User: The target is a coiled coil domain-containing protein from a Saprospirales bacterium, possibly just one domain of it, and the binder is a nanobody.

Target: MDRDEFKSKAKKQINELFDRIEELEKKQEEVKHTADKKYEEQLKKLKEEKSMLKKRYEELEDVAEERWDEARDAFNKSADSFQKGFNELASIVRL

Starting nanobody: QVQLVESGGGLVQAGGSLRLSCTASGRTSGINALAWFRQAPGKERDRVSAIFPYSDSTWYHDSVKGRFTISRDNAKNTVYLQMNSLKPEDTAVYYCAAAVEIGSRWGDLKTYWGQGTQVTVSS

The two are predicted to dock like this:
Amino acid sequence: MDRDEFKSKAKKQINELFDRIEELEKKQEEVKHTADKKYEEQLKKLKEEKSMLKKRYEELEDVAEERWDEARDAFNKSADSFQKGFNELASIVRL
Amino acid sequence: QVQLVESGGGLVQAGGSLRLSCTASGRTSGINALAWFRQAPGKERDRVSAIFPYSDSTWYHDSVKGRFTISRDNAKNTVYLQMNSLKPEDTAVYYCAAAVEIGSRWGDLKTYWGQGTQVTVSS
Repeated sequence: MDRDEFKSKAKKQINELFDRIEELEKKQEEVKHTADKKYEEQLKKLKEEKSMLKKRYEELEDVAEERWDEARDAFNKSADSFQKGFNELASIVRL
Repeated sequence: QVQLVESGGGLVQAGGSLRLSCTASGRTSGINALAWFRQAPGKERDRVSAIFPYSDSTWYHDSVKGRFTISRDNAKNTVYLQMNSLKPEDTAVYYCAAAVEIGSRWGDLKTYWGQGTQVTVSS
């Protein structure tokens, strides 16, 4: 079933995101002398996007069939925005 | 597979200006950050300024704030460092760097470096 398969993949994606955020937080502590305000601002923004992505996933759980496409698209958009923000934060640490 | 080529370095008197350019080629769609670093003789390489395409935001080291400006060409493959009010302390080899996505995992990045361009500021 497309909805059940999508929800399963979405849950795996969210769990991976939790692990990767923890990795980024560790890197900030390790490079404290080179970290700056930009990193802290981006990390805070990313944590807000994490909360929004979790909310979008919860909306998938019991959404009515006629609203499924809308909820799925909202989750996908939130996940894409999070991925772009995550990669940018990682580049701040890298450089 | 990103190549970075710097230009615009040279000799200038204190108080003068220079504009550095860095052109990226190859797989540029994966660039997540572009930065200028500098390294003076006997010193470590320091980050001078950076630009982050996704957020369209910039960062400056305190020693250059108000004097240097990083910017991008609308064509998206060139980054600039406008250096004003230059001081002898700004003398260094300036390097362009890019953080580029590699592979499929989130946050897998590689740093690519240019060969550098010499900036010399005389008294």

Where is the site?

Advisor: It centers on the target's helix from Q83 to R94 and the L95 just beyond, with R20, T34, A35, K38 and K45 around it. Numbering is sequential along each chain, not an antibody scheme. All structures and binding outcomes here are computed, with no experiment behind them.

User: Binder A33, in CDR1, grazes target S91 and L95. After A33K, is binding predicted to be more or less avid?

Advisor: Far less avid, it seems. The variant finds no reliable placement, perhaps because a charge is unwelcome beside the target's nonpolar L95.

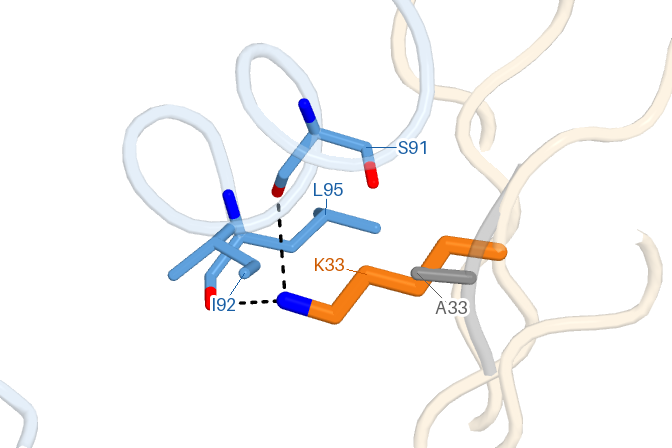
A33K, with the old side chain gray, the new one orange, and target S91, I92 and L95 blue. Only one of the repeated predictions is pictured each time, with dashes for its possible hydrogen bonds; the discussion ignores those that don't recur across predictions.

User: Binder R105, in CDR3, sits near the like-charged target R20. Tell me if R105Q compromises predicted binding.

Advisor: No, modelled binding is intact. Glutamine only brushes R20, and removing the repulsion brings no clear gain, so the starting design remains the parent.

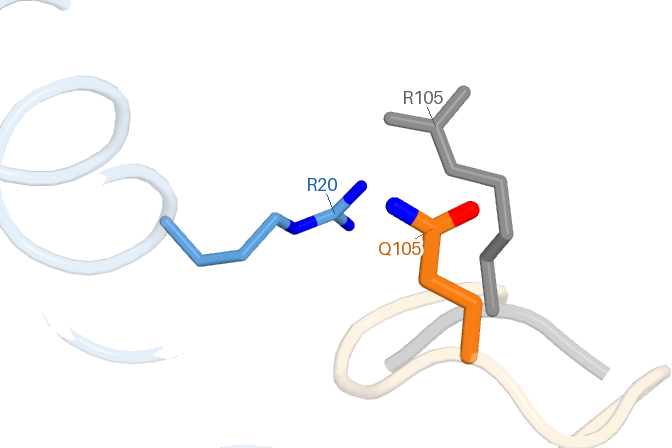
R105Q beside target R20.

User: Binder N32 touches target N87. In CDR2, F52 rests on target K38, E88 and I92, and S55 hydrogen-bonds to E88 through backbone and side chain. Would N32L/F52M/S55Y be preferred over the parent?

Advisor: No, the parent is predicted to bind better. The variant has no dependable docked structure, and the blame can't be assigned to any one mutation.

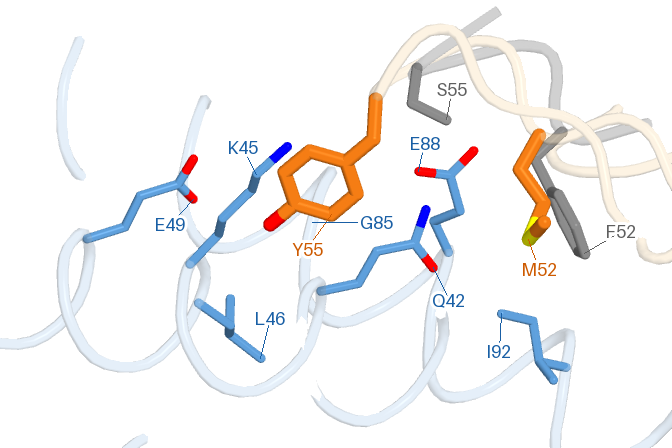
S55Y and F52M near target K45, E88 and I92.

User: Binder S55 bonds to target E88, S57 to K38, and L109 lies against A90, S91 and R94, with a backbone bond to R94. After S55E/S57R/L109M, is modelled binding more or less avid?

Advisor: Less avid, it seems. E55 forms a salt bridge with target K45, while R57 bonds to Q42 but brings its positive charge near K45. M109 touches target N87 and R94. Elsewhere, binder R105 pairs with target E23, but binder N32 and Y54 lose contacts. The new pairings apparently don't repay the losses.

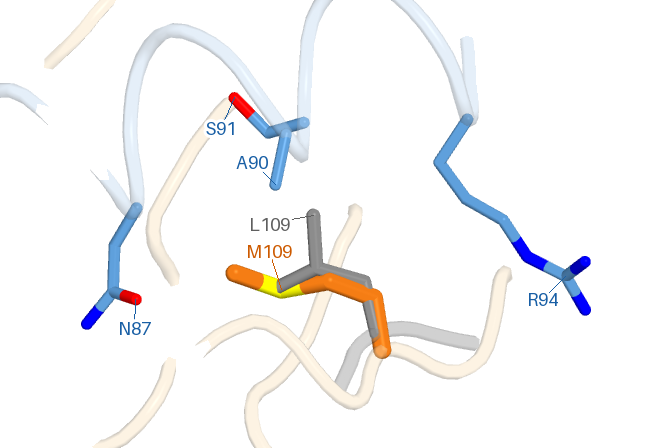
L109M among target N87, A90, S91 and R94.

User: Binder F52 rests on target K38, E88 and I92. Tell me if F52Y compromises predicted binding.

Advisor: No, it is expected to hold steady. Tyrosine covers the same residues, suggesting that the ring does the work and the hydroxyl adds little. The parent keeps phenylalanine.

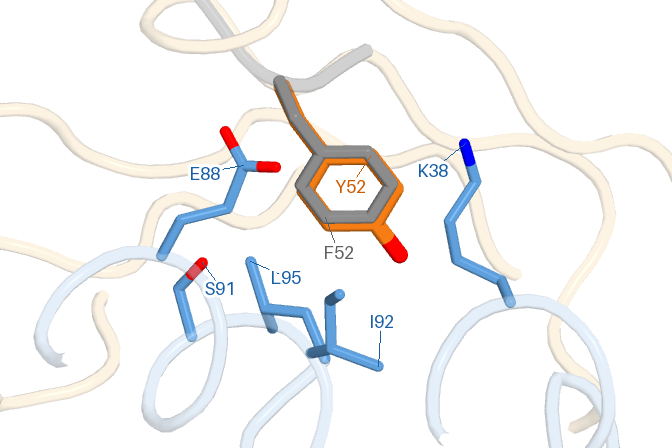
F52Y against target K38, E88 and I92.

User: Binder L109 lies against target A90, S91 and R94. Would L109R be preferred over the parent?

Advisor: No, the parent is predicted to bind far better, and the variant can't be placed with confidence. Arginine probably spoils a nonpolar contact while putting positive charge beside target R94.

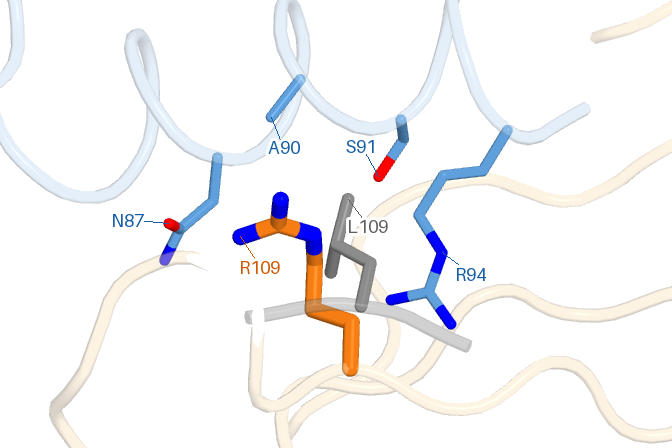
L109R near target A90, S91 and R94.

User: Back at binder R105, next to target R20: after R105E, is modelled binding more or less avid?

Advisor: Apparently neither; it looks unchanged. Glutamate could in principle pair with R20, but makes no lasting target contact. With glutamine also neutral, this side chain seems to matter little, and arginine stays.

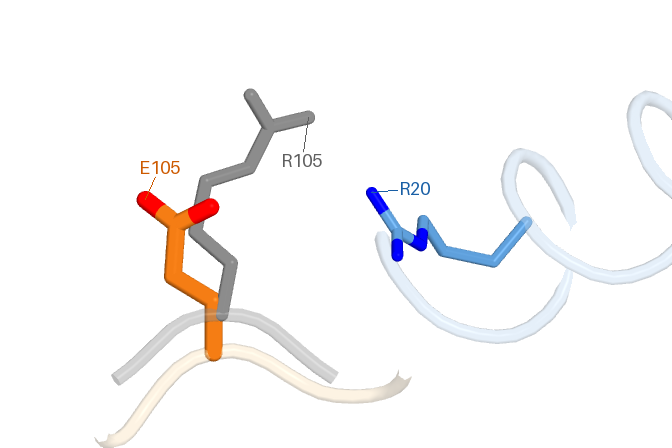
R105E beside target R20.

User: Binder W106 nestles against target Q13, L17, F82, Q83 and F86, and its backbone bonds to R20. Tell me if W106K compromises predicted binding.

Advisor: It doesn't; it strengthens it in the prediction, and this variant becomes the parent. Lysine keeps the R20 backbone bond and the Q83 contact, and binder R105 now leans on R20, while binder Y54 loses touch with target E88. Giving up so much hydrophobic contact usually hurts, so the contacts don't explain the gain.

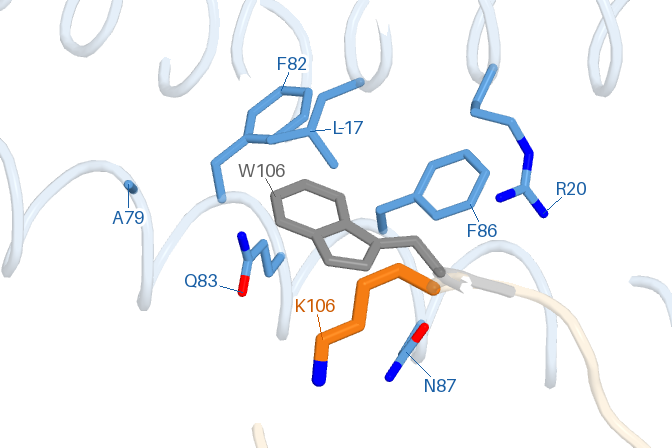
W106K near target L17, R20, F82, Q83 and F86.

User: Binder A99, in CDR3, touches target S91 and L95. Would A99V be preferred over the parent?

Advisor: Yes, it is predicted to bind better, and it is carried forward. Valine meets the same residues, and binder A35 now reaches target L95, although binder L109 leaves S91. A slightly larger nonpolar side chain probably fills the space around L95 more snugly.

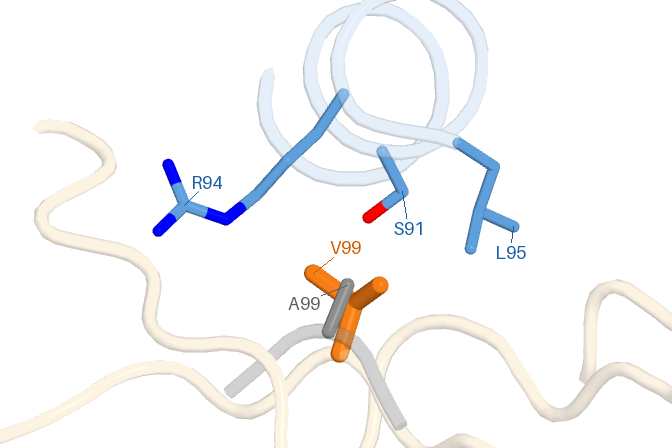
A99V beside target S91, R94 and L95.

User: Binder S55 still bonds to target E88 through backbone and side chain. After S55N, is modelled binding more or less avid?

Advisor: Far less avid, it seems. Asparagine bonds to E88, but the backbone bond disappears. Binder S57 gains a bond to E88, and Y54 one to target S81, so the contacts don't account for so large a drop.

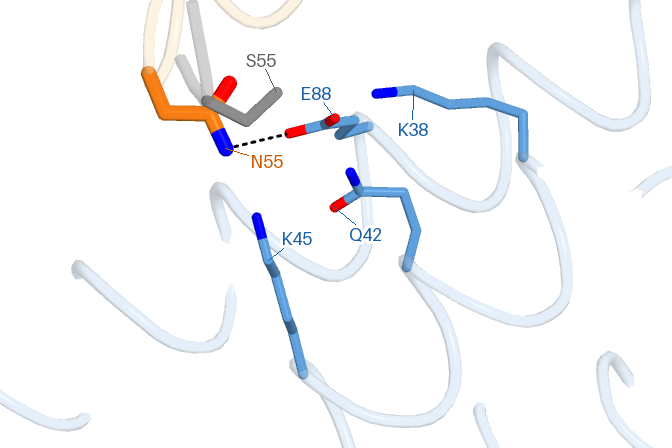
S55N near target K38, K45 and E88.

User: Binder A35 touches target L95. Tell me if A35K compromises predicted binding.

Advisor: Yes, modelled binding is compromised. Lysine still touches L95 and bonds to the backbone of target S91, but binder V99 loses its L95 contact. A long, charged side chain may crowd this nonpolar spot.

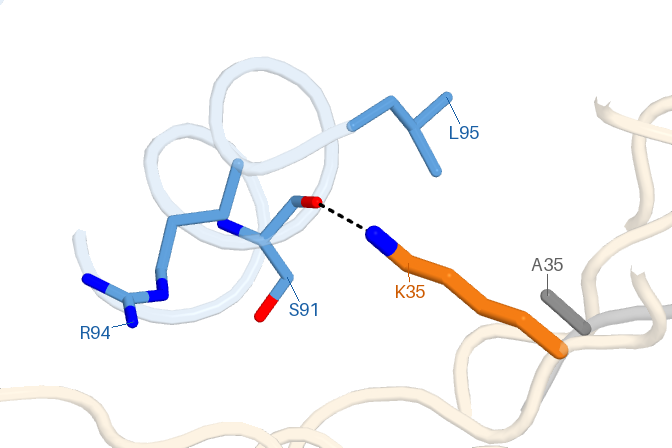
A35K near target S91, R94 and L95.

User: Binder A35, F52 and V99 all touch target L95; F52 also meets K38, E88 and I92, and V99 meets S91. Would A35Y/F52Y/V99P be preferred over the parent?

Advisor: No, the parent is predicted to bind far better, and no trustworthy complex emerges. F52Y was harmless alone in an earlier parent, so suspicion falls on tyrosine's bulk at 35 or proline's backbone constraint at 99, though neither is isolated.

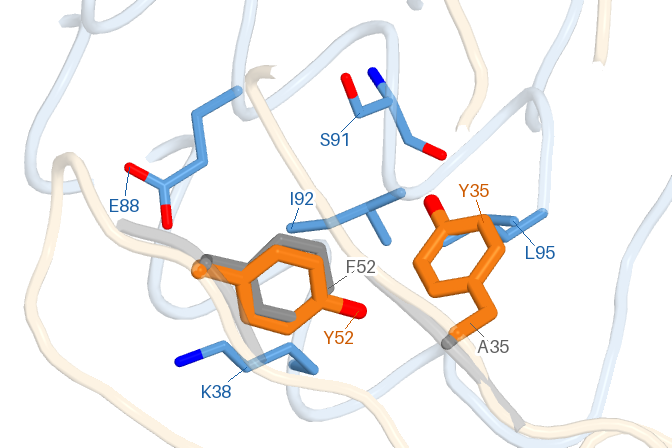
F52Y and A35Y laid onto the parent's pose, near target K38, E88, I92 and L95.

User: Binder A33 grazes target S91 and L95. Y54 bonds to target E49 and the S81 backbone and lies on K84 and G85, while S55 bonds to E88. After A33M/Y54L/S55D, is modelled binding more or less avid?

Advisor: More avid, it seems, making this the new parent. M33 settles against target S91 and L95, L54 keeps only K84, and D55 forms a salt bridge with K45 despite sitting near the like-charged E88. Binder A50 and W59 now reach L95, while binder A35 and V99 leave it, V99 gaining target R94.

Methionine may supply nonpolar reach without the charge lysine brought to 33. No mutation can take the credit alone, however, and a K45 bridge also appeared in the S55E/S57R/L109M variant, which fared worse.

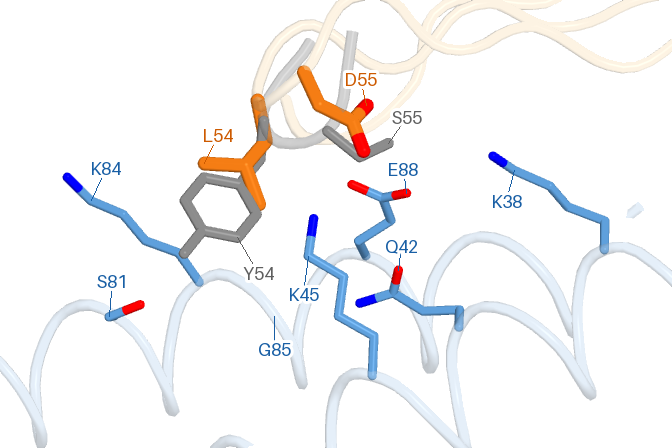
Y54L and S55D near target K45, K84 and E88.

User: Binder G30, in CDR1, has no stable target contact. Tell me if G30S compromises predicted binding.

Advisor: No, modelled binding is intact. Serine doesn't engage the target either, which probably explains the indifference. Glycine stays.

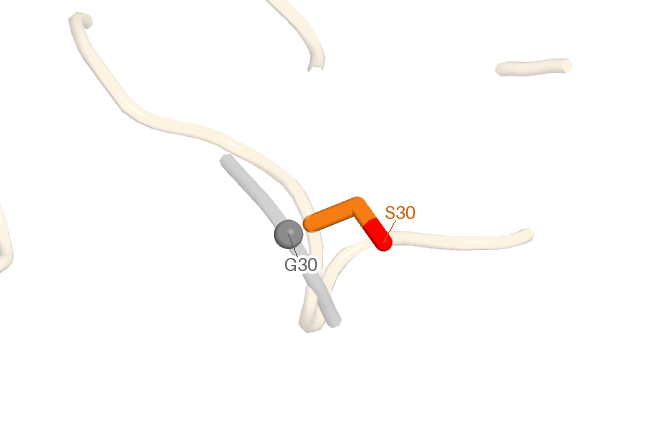
G30S, with no target residue close enough to draw.

User: Binder G103, in CDR3, also makes no persistent contact. Would G103S be preferred over the parent?

Advisor: No; neither is predicted to bind better. Serine stays clear of the target and the loop seems to tolerate it, so the parent stands.

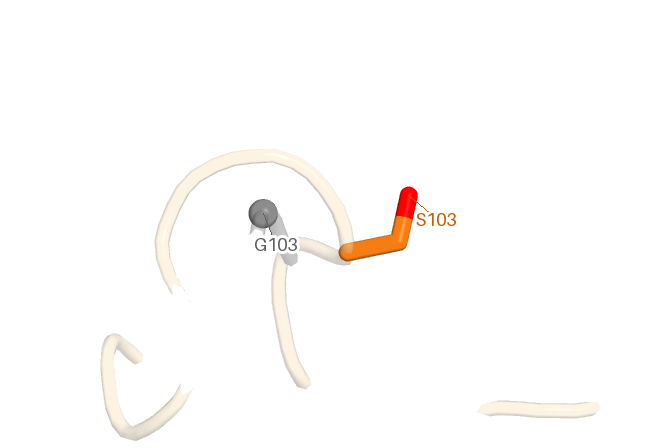
G103S, with no target residue near enough to show.

User: Binder L54 touches target K84. After L54F, is modelled binding more or less avid?

Advisor: Apparently neither; it looks unchanged. The ring reaches target S81 and G85 as well as K84, and binder S57 gains a bond to E88. Extra contact here seems to buy little, so leucine stays.

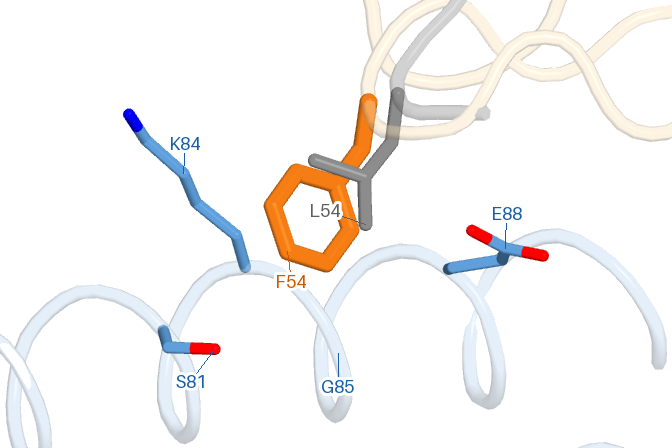
L54F against target S81, K84 and G85.

User: Binder N32 touches target N87. Tell me if N32Y compromises predicted binding.

Advisor: Yes, the predicted loss is severe, with no credible binding arrangement. The ring may be too large to sit against the helix. The earlier variant containing N32L also suffered, though it carried other mutations.

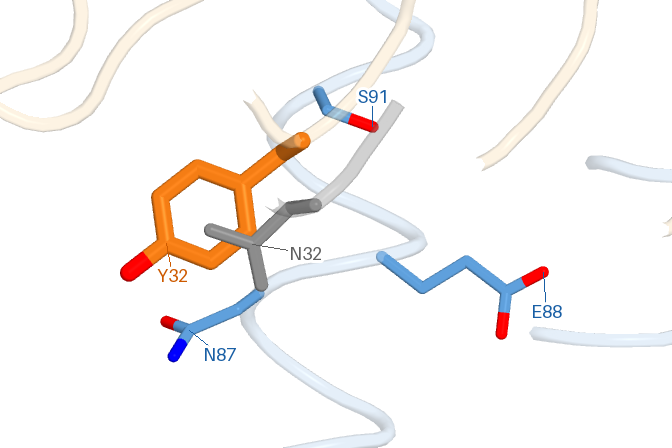
N32Y near target N87, E88 and S91.

User: Binder T111, in CDR3, now hydrogen-bonds to target R94. Would T111L be preferred over the parent?

Advisor: No, the parent is predicted to bind far better, and the variant's placement is uncertain. Leucine has no hydroxyl to offer R94 and adds bulk; either could explain the loss.

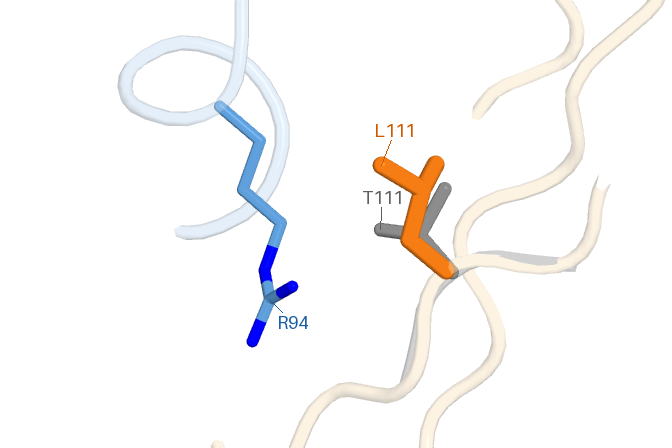
T111L laid onto the parent's pose, beside target R94.

User: Which design is best overall?

Advisor: The one carrying A33M/Y54L/S55D/A99V/W106K. It is predicted to bind far better than the start, though its modelled interface is only moderately confident.

Final nanobody: QVQLVESGGGLVQAGGSLRLSCTASGRTSGINMLAWFRQAPGKERDRVSAIFPLDDSTWYHDSVKGRFTISRDNAKNTVYLQMNSLKPEDTAVYYCAAVVEIGSRKGDLKTYWGQGTQVTVSS

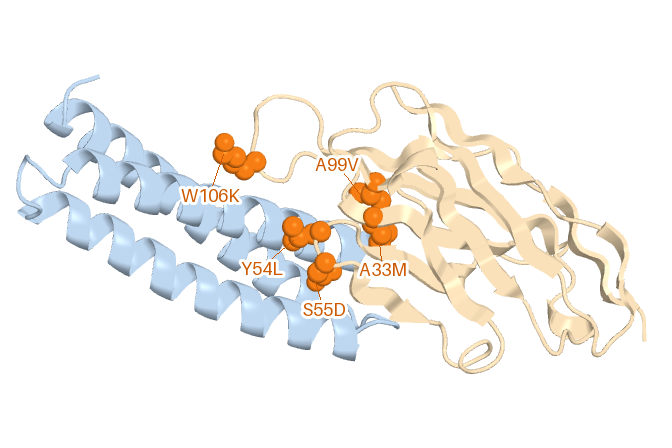
The whole final complex, with the target pale blue, the binder pale orange, and side chains that differ from the start as orange spheres.

User: What does this target want from a binder?

Advisor: The predictions favor a close, largely nonpolar fit around the end of the target's helix. Binder M33, F37, A50 and W59 surround target L95, V99 meets S91 and R94, and L109 rests on A90. An aromatic ring at binder 52, phenylalanine or tyrosine, suits target K38, E88 and I92.

Polar contacts border this core. Binder T111 and the L109 backbone bond to target R94, binder E101 to N87, S57 to K38, and the K106 backbone to R20. The predictions favor keeping the compact N32 and T111, and prefer lysine to tryptophan at 106. Binder D55 pairs with target K45, but is supported only in combination with M33 and L54.

They disfavor positive charge at binder 33, 35 and 109, tyrosine at 32, asparagine at 55 and leucine at 111. The substitutions tried at 30, 103 and 105, like phenylalanine for leucine at 54, offer no expected gain.